# Mutating a minibinder against a cyanobacterial lysozyme

The target is a lysozyme from Cyanophyceae, or possibly one domain of it.

Target sequence: MGYGHTGTVKSGMKITEAQAEQRLKRELKKFEIAVENALKTSVNDNQFSALVSFTFNLGSDNLRRSTLLQLLNNGKTQQAADEFLKWNQAGRQVLKGLTFRRQAERALFLGEDWRPFRDDNG

Starting binder: QSRDRKTLFTIVYLVIDQIIQEKDISRKELAKMSFDKLMKDISKVVPDPEAFEEFEKMVRKFLKEQ

Computed backbone of the complex, before any changes:
Amino acid sequence: MGYGHTGTVKSGMKITEAQAEQRLKRELKKFEIAVENALKTSVNDNQFSALVSFTFNLGSDNLRRSTLLQLLNNGKTQQAADEFLKWNQAGRQVLKGLTFRRQAERALFLGEDWRPFRDDNG
Amino acid sequence: QSRDRKTLFTIVYLVIDQIIQEKDISRKELAKMSFDKLMKDISKVVPDPEAFEEFEKMVRKFLKEQ
């Protein structure tokens, strides 16, 4: 039986990169399903990815309550895209990073250039 | 299936970009940033604790492929 301040063993199982990707895909799937269940109209892959990114960040309750979803389900796609921009606060503080993330999600949703620092692997 | 991978990559990219924009740093500054410091900042914007470990692995993959 030993005692020590520095003898703490980090608990938890280390996972492989492949296991991590598969687990994240599984977590992502529940947000994809939440988006699919909320939609009453068809969306393209860009719109779907933007909505899943939004929902992953903000939660399915916020998606379901949003004017964004209401407008989209009523065919007002451009107005729905602008609704992304309103979701840029944490704890009543507008955050610069959230503002840019919402702008990128809106751009993706519209099929516009949404990645201002692209990979240059070509 | 390919939509799932596209969405996964999109989320990884947007989380990293959110941190870059919040801190107003360049790609060169990001490349010099220690992984532990980056992941500390990312932890503040990933809402699900179970997703954070998986997210860390995907960030490593993204940075290795750069």

All structures and binding outcomes here are computed predictions, not measurements.

## 1. L8A + Q21R

With L8A + Q21R, predicted binding stays about the same. Both positions lie in the binder's first helix. Alanine at 8 still touches target L24 but no longer reaches E21 or K25. Arginine at 21 keeps the glutamine's contact with target F100, adds F117, and hydrogen bonds to the backbone of F117 and R118. The loss and gain may cancel, or neither may matter much. The starting design remains the baseline.

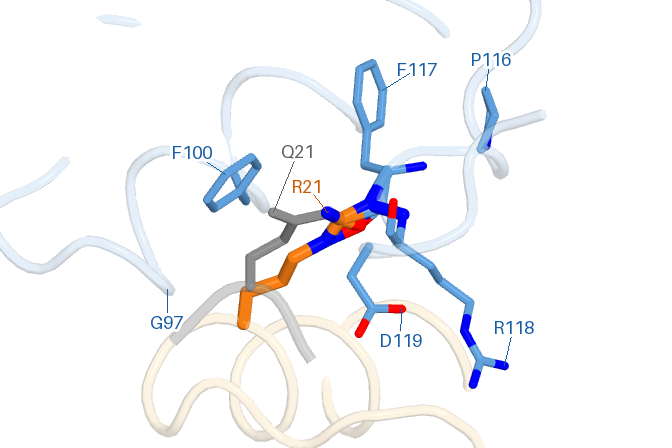
Q21R near target F100, F117 and R118, with the old side chain in gray, the new one in orange and target residues in blue. The close-ups each come from a single predicted structure, whose polar contacts are dashed; the text follows the consensus of the predictions, so the two can differ.

## 2. I20V + K64R

I20V + K64R is predicted to bind more tightly. Position 20, in helix 1, has no lasting target contact as either residue. In helix 4, K64 only grazes target E17, whereas arginine forms a salt bridge with it. Arginine's long reach and broad charged group suit a carboxylate, making this the likelier explanation, though the mutations are not tested separately. Both enter the baseline.

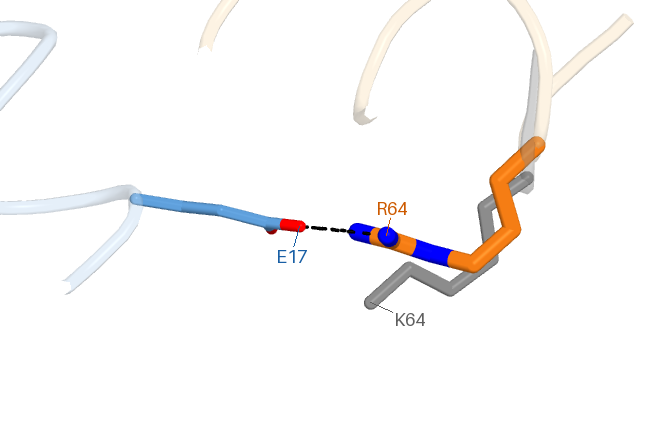
K64R beside target E17.

## 3. R3F + I11V + E22R + K61Q

By the model, R3F + I11V + E22R + K61Q is far less likely to bind. It has no reliable docked position, so only the old contacts can guide us. In helix 1, binder R3 forms a salt bridge with target E36, I11 rests against target L28, S53 and F56, and E22 hydrogen bonds to the target backbone at K96 and G97. Binder K61, in helix 4, touches target E17.

Removing positive charges near acids, trimming a hydrophobic contact and replacing a hydrogen bond acceptor with a donor could each hurt. The baseline stands.

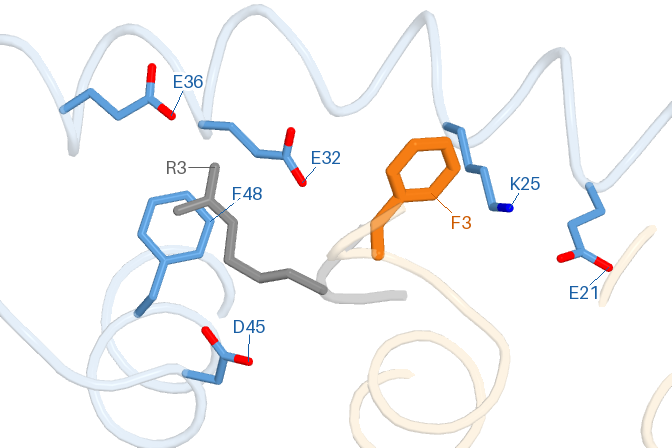
R3F, with the variant laid onto the earlier design's pose, near target E36, D45 and F48.

## 4. D4E + F9N + V15W + E22Y

The helix 1 combination D4E + F9N + V15W + E22Y is also much less likely to bind, by the model, which cannot place it with confidence. In the baseline, D4 pairs with target K29, F9 touches target E21, and V15 just brushes target R101. Tryptophan may be too bulky at 15, and tyrosine lacks the carboxylate with which binder E22 can accept backbone hydrogen bonds. The cause cannot be singled out, and none is kept.

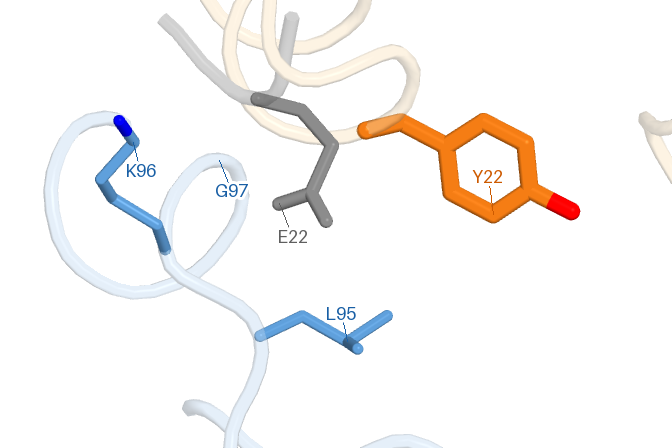
E22Y, with the variant laid onto the earlier design's pose, beside target L95, K96 and G97.

## 5. Q18D + M58F

Q18D + M58F leaves the design far less likely to bind, by the model. Again, no dependable pose emerges. Binder Q18, in helix 1, lies against target G97 and R101 and hydrogen bonds to the latter, which the shorter aspartate may struggle to reach. Binder M58, in helix 4, fits among target E17, A20, E21 and L24, where a rigid ring may settle less easily than flexible methionine. The baseline is unchanged.

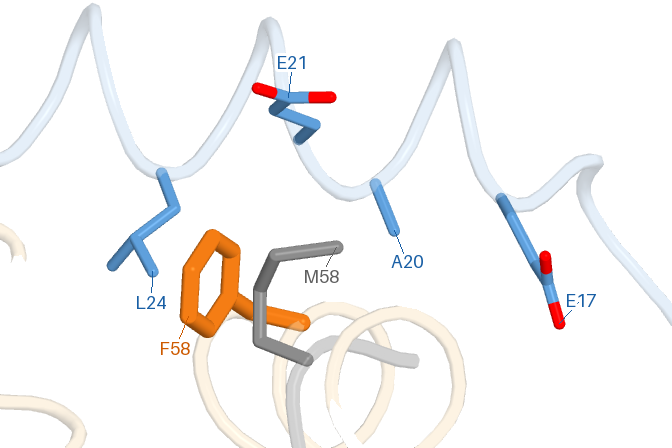
M58F among target E17, A20, E21 and L24.

## 6. T10F

Predicted binding is tighter with T10F. The threonine, in helix 1, touches only target W114. Phenylalanine keeps that contact and extends to target S53, A104, E105 and L108. The ring appears to fill a partly hydrophobic pocket that the small, polar threonine leaves open. As the only mutation here, T10F earns the credit and joins the baseline.

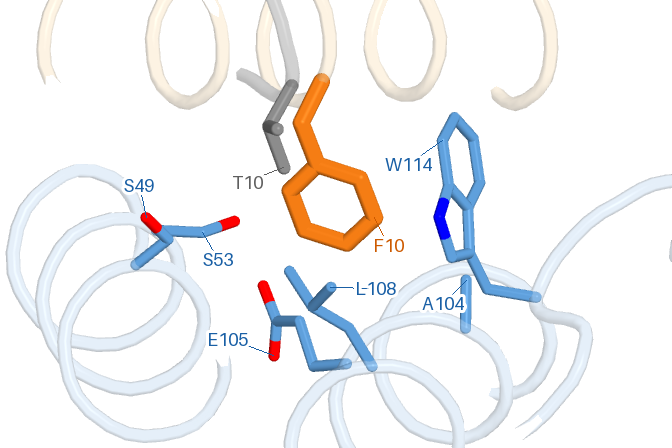
T10F with target S53, A104, E105, L108 and W114.

## 7. D17L + V45A

D17L + V45A is predicted to bind much more weakly. In helix 1, leucine sits against target F100, which the aspartate hardly reaches, and that looks like a sensible match. In helix 3, however, position 45 loses its backbone hydrogen bond to target R101. Nearby, binder P47 leaves target F56 and N57, while binder I11 leaves target L28. Alanine has the same backbone groups as valine, so the lost bond suggests a shift in how the binder sits. The pair is not adopted here.

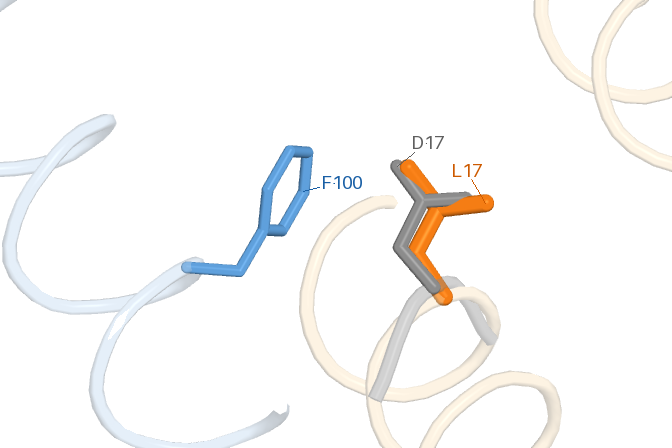
D17L next to target F100.

## 8. T7I + D17L + V45A + E54P

The model predicts tighter binding for T7I + D17L + V45A + E54P. In helix 1, isoleucine at 7 gives up the threonine's hydrogen bond to target S49 but still touches S49 and V52 and adds L28 and F48, a largely hydrophobic patch. Binder L17 now reaches both target F100 and F117, and A45 retains the backbone bond to target R101. In helix 4, proline at 54 covers target I15, A20, R23 and L24 as the glutamate does, without its salt bridge to R23.

Since D17L + V45A fares badly alone, T7I, E54P or both must make the difference. All four mutations go into the baseline.

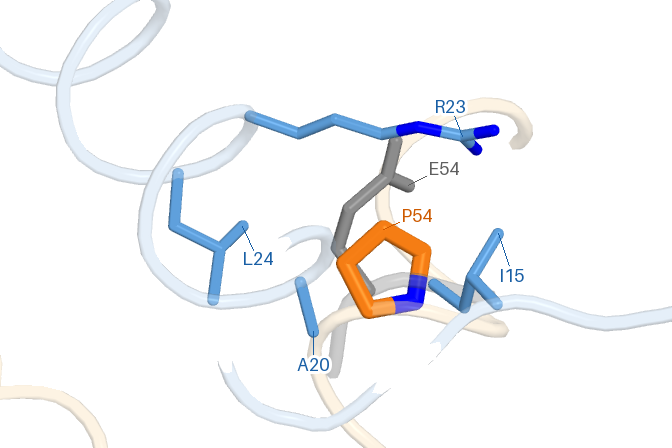
E54P against target I15, A20, R23 and L24.

## 9. L8E

L8E gives much weaker predicted binding. The leucine, in helix 1, lies against target E21 and L24. Glutamate instead touches target L24 and L28, while binder I7 loses L28. Alanine is tolerated here in variant 1, albeit alongside Q21R, so the trouble is probably the cost of placing a charge against leucines, more than the loss of bulk. L8 stays.

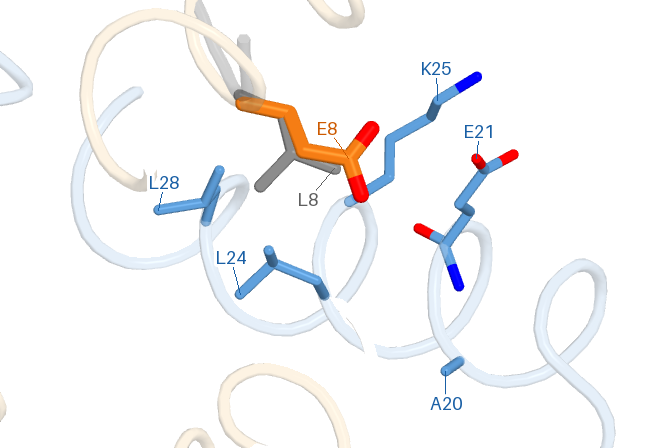
L8E near target E21, L24, K25 and L28.

## 10. R3M + D4N + I7Y + D48K

R3M + D4N + I7Y + D48K is far less likely to bind, by the model. No convincing complex forms. In the baseline, R3 touches target F48, D4 pairs with target K29, and I7 fits among target L28, F48, S49 and V52. Tyrosine may overfill that patch, and asparagine cannot keep the salt bridge. D48K looks attractive on paper, since that loop aspartate sits near the like-charged target E27, but any benefit is hidden. All four are dropped.

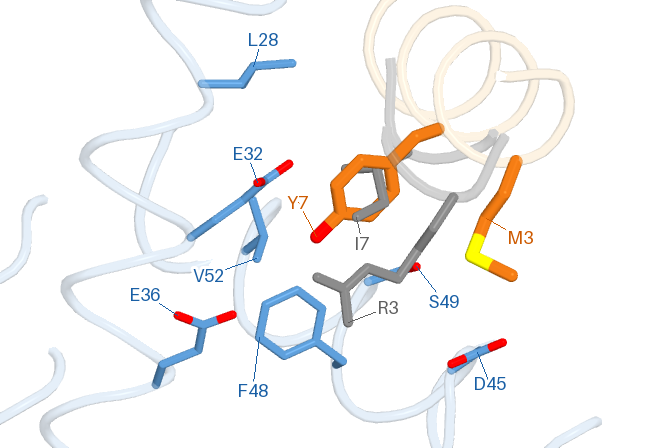
I7Y and R3M near target L28, D45, F48, S49 and V52.

## 11. D4A + P47H

By the model, binding becomes much less likely with D4A + P47H. This variant also lacks a trustworthy pose. Alanine removes binder D4's repulsion from target E32, but also its salt bridge to target K29. Binder P47 rests on target F56 and N57, and a larger, more polar histidine could disturb both that fit and the shape of its loop. Either might be responsible, and the baseline keeps D4 and P47.

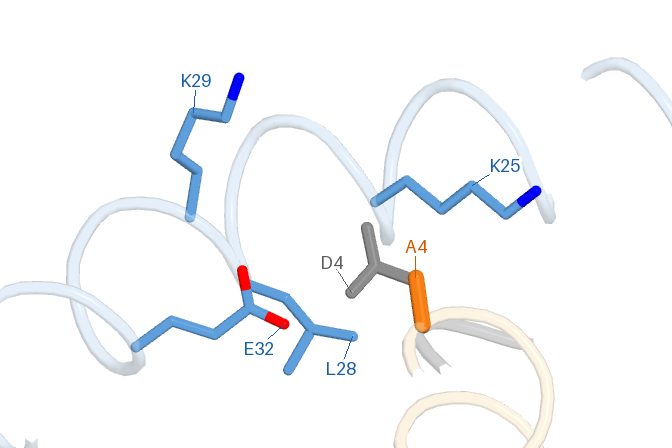
D4A near target K25, L28, K29 and E32.

## 12. F10I + L17M + Q18E + F55M

F10I + L17M + Q18E + F55M is predicted to bind more weakly. Isoleucine at 10 holds on to target L108 and W114 but loses S53, A104 and E105. Methionine at 17 keeps target F100 but loses F117. Binder E18 gains a salt bridge to target R101, and M55, in helix 4, touches target L24 and F56 just as the phenylalanine does. Given variant 6, a less well filled pocket at 10 is a plausible cause. The baseline holds.

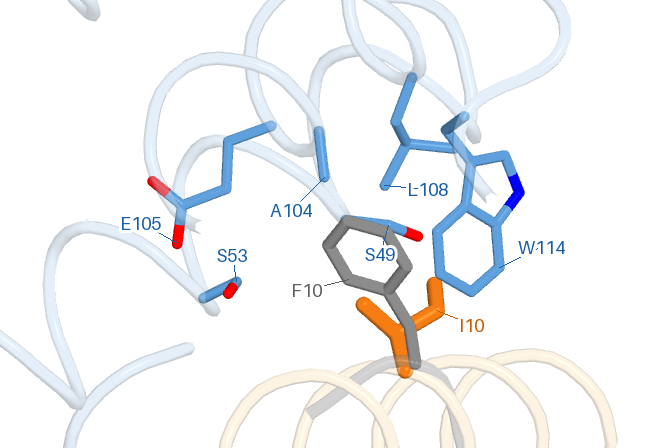
F10I with target S53, A104, E105, L108 and W114.

## 13. K57R

With K57R, predicted binding weakens sharply. The lysine, in helix 4, lies against target I15 and A20. Arginine keeps A20, trades packing on I15 for a hydrogen bond to its backbone, and forms a salt bridge with target E17. Those contacts look favorable and do not explain the result. The same substitution is part of a gain at position 64, but here lysine is retained.

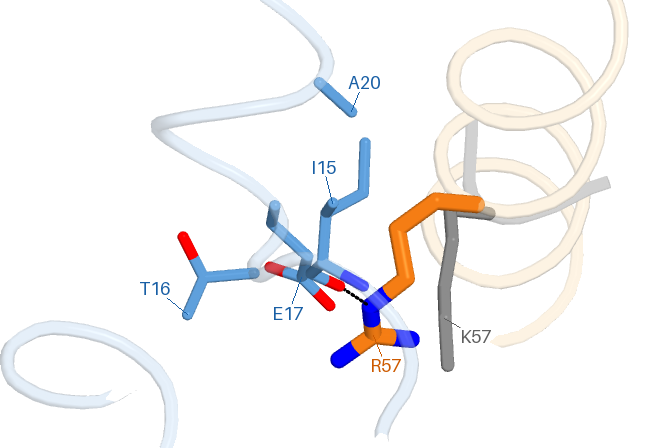
K57R beside target I15, E17 and A20.

## 14. R3L + F10M + P47V + R64Y

The prediction for R3L + F10M + P47V + R64Y is much weaker binding. Position 3 moves from target F48 to D45, a poor partner for leucine. Methionine at 10 adds target S49 but loses A104 and E105. Valine at 47 loses target F56, and tyrosine at 64 gives up the salt bridge to target E17 without finding another partner. Binder A45 also loses its backbone bond to target R101. The damage may well be cumulative, and nothing is carried forward.

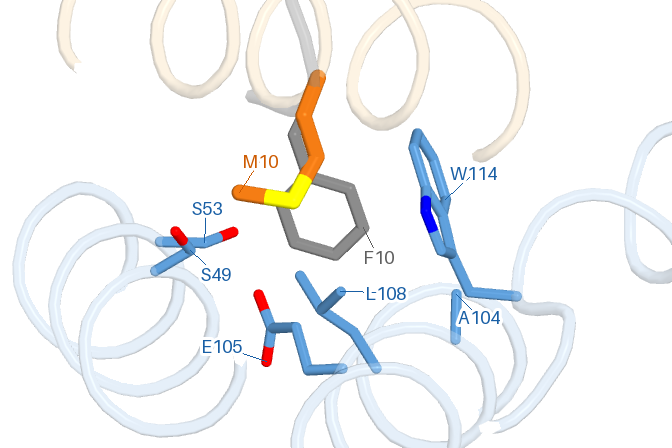
F10M among target S49, S53, A104, E105, L108 and W114.

## 15. P54K

P54K alone is predicted to bind far more weakly. Proline nestles against target I15, A20, R23 and L24, while lysine makes no stable target contact. Farther away, binder E22 loses its hydrogen bonds to the target backbone at K96 and G97. Both glutamate and proline can occupy this patch, so lysine's positive charge next to target R23 is a reasonable suspect. Proline remains in the baseline.

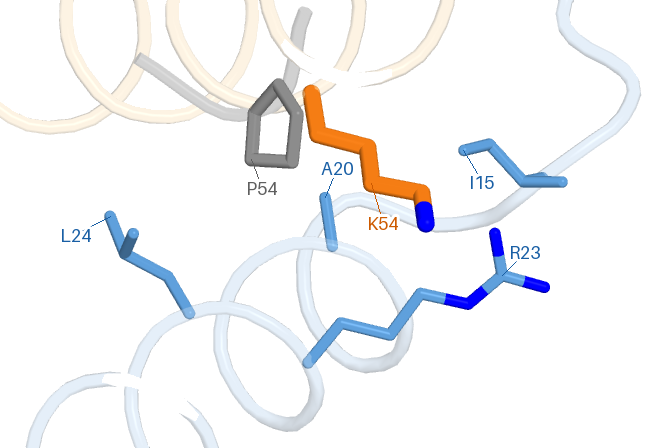
P54K near target I15, A20, R23 and L24.

## 16. D4S + R5E + F10I + L17M

Predicted binding is much weaker for D4S + R5E + F10I + L17M, all in helix 1. Serine at 4 replaces the salt bridge to target K29 with a hydrogen bond to target E32. Reversing the charge at 5 merely swaps partners: arginine pairs with target E21 and sits near the like-charged K25, and glutamate does the opposite. Binder M17 keeps target F100 and F117 this time, but I10 again reaches only target L108 and W114. That recurring loss may contribute, though it is not isolated. The baseline is kept.

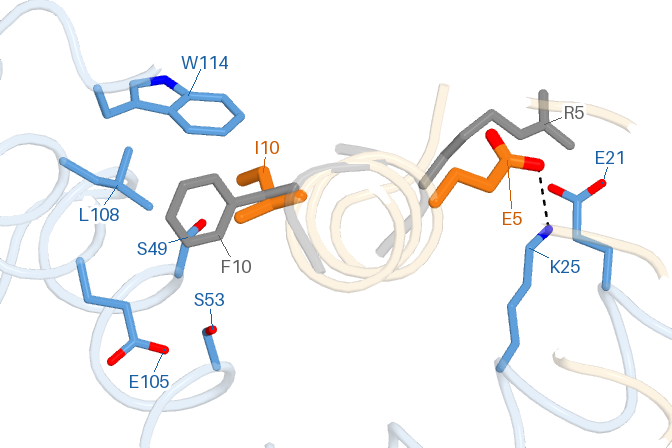
F10I and R5E with target E21, K25, L108 and W114.

## 17. K6R + L14M

K6R + L14M brings a large drop in predicted binding strength. In helix 1, arginine at 6 adds a hydrogen bond to target N46 where the lysine has no consistent partner. Methionine at 14 keeps target R101 and trades E105 for A104 and W114, while binder E22 loses its packing against target G97. These modest changes do not account for so large an effect. Neither mutation is kept.

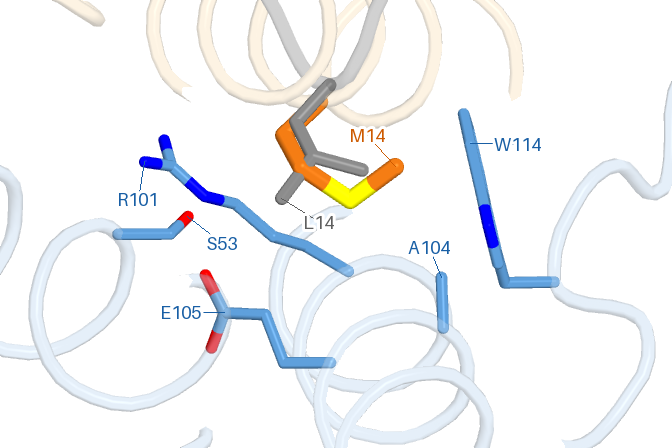
L14M near target R101, A104, E105 and W114.

## 18. R3I + P54E + K57I + Q66N

R3I + P54E + K57I + Q66N is predicted to bind far more weakly. Isoleucine at 3 leaves target F48 for the acidic D45. Glutamate at 54 restores the salt bridge to target R23 but loses I15, and isoleucine at 57 keeps target I15 and A20 while adding E17. The terminal residue 66 has no steady partner either way. Binder A45 loses its backbone bond to target R101, as in variants 7 and 14, hinting again at altered seating. The baseline does not change.

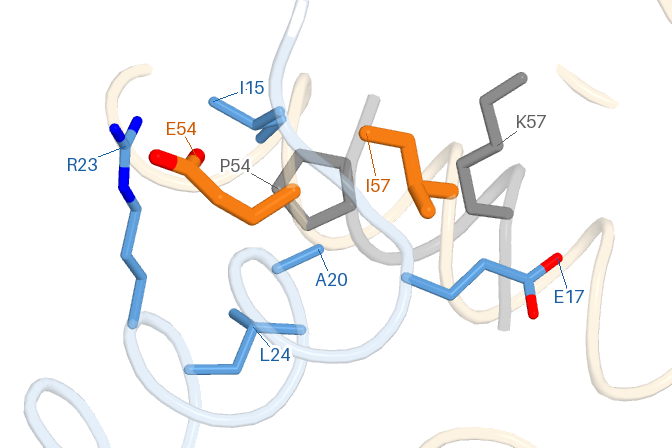
P54E and K57I against target I15, E17, A20, R23 and L24.

## The resulting design and what this target wants

The best design is variant 8, which carries T7I + T10F + D17L + I20V + V45A + E54P + K64R. It is predicted to bind far more tightly than the starting design, with a confidently modelled interface.

Final binder: QSRDRKILFFIVYLVILQIVQEKDISRKELAKMSFDKLMKDISKAVPDPEAFEPFEKMVRKFLREQ

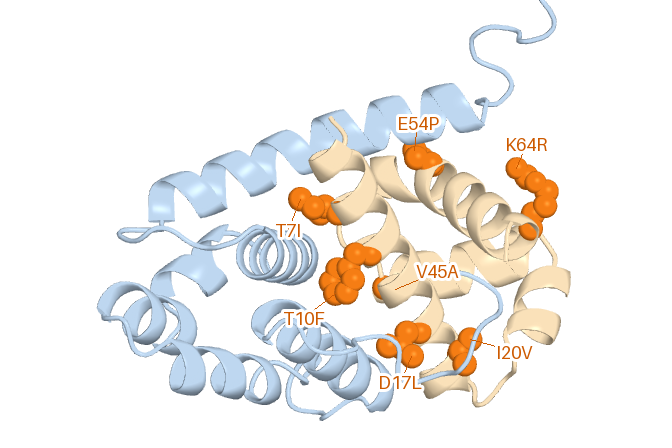
The whole final complex, with the target in pale blue, the binder in pale orange and side chains that differ from the start as orange spheres.

The predictions favor a hydrophobic face on binder helix 1. The clearest case is phenylalanine at 10, in the pocket lined by target A104, L108 and W114. Binder I7 covers target L28, F48 and V52, I11 meets target F56, and L17 meets target F100 and F117, though their individual contributions are untested. Binder P47 adds loop packing on target F56, while P54, F55 and M58 in helix 4 gather around target L24.

Around that core, the favored design keeps specific polar contacts: binder D4 with target K29, R64 with target E17, E22 with the target backbone at K96 and G97, and both Q18 and the backbone of A45 with target R101.

The single mutations argue against glutamate at binder position 8, lysine at 54 and arginine at 57. Combined mutations suggest caution about shrinking F10, replacing R3, D4, E22 or P47, or using D17L + V45A without its accompanying mutations. An extra salt bridge or hydrogen bond does not by itself ensure tighter predicted binding, and the best-supported gain comes from filling a hydrophobic pocket.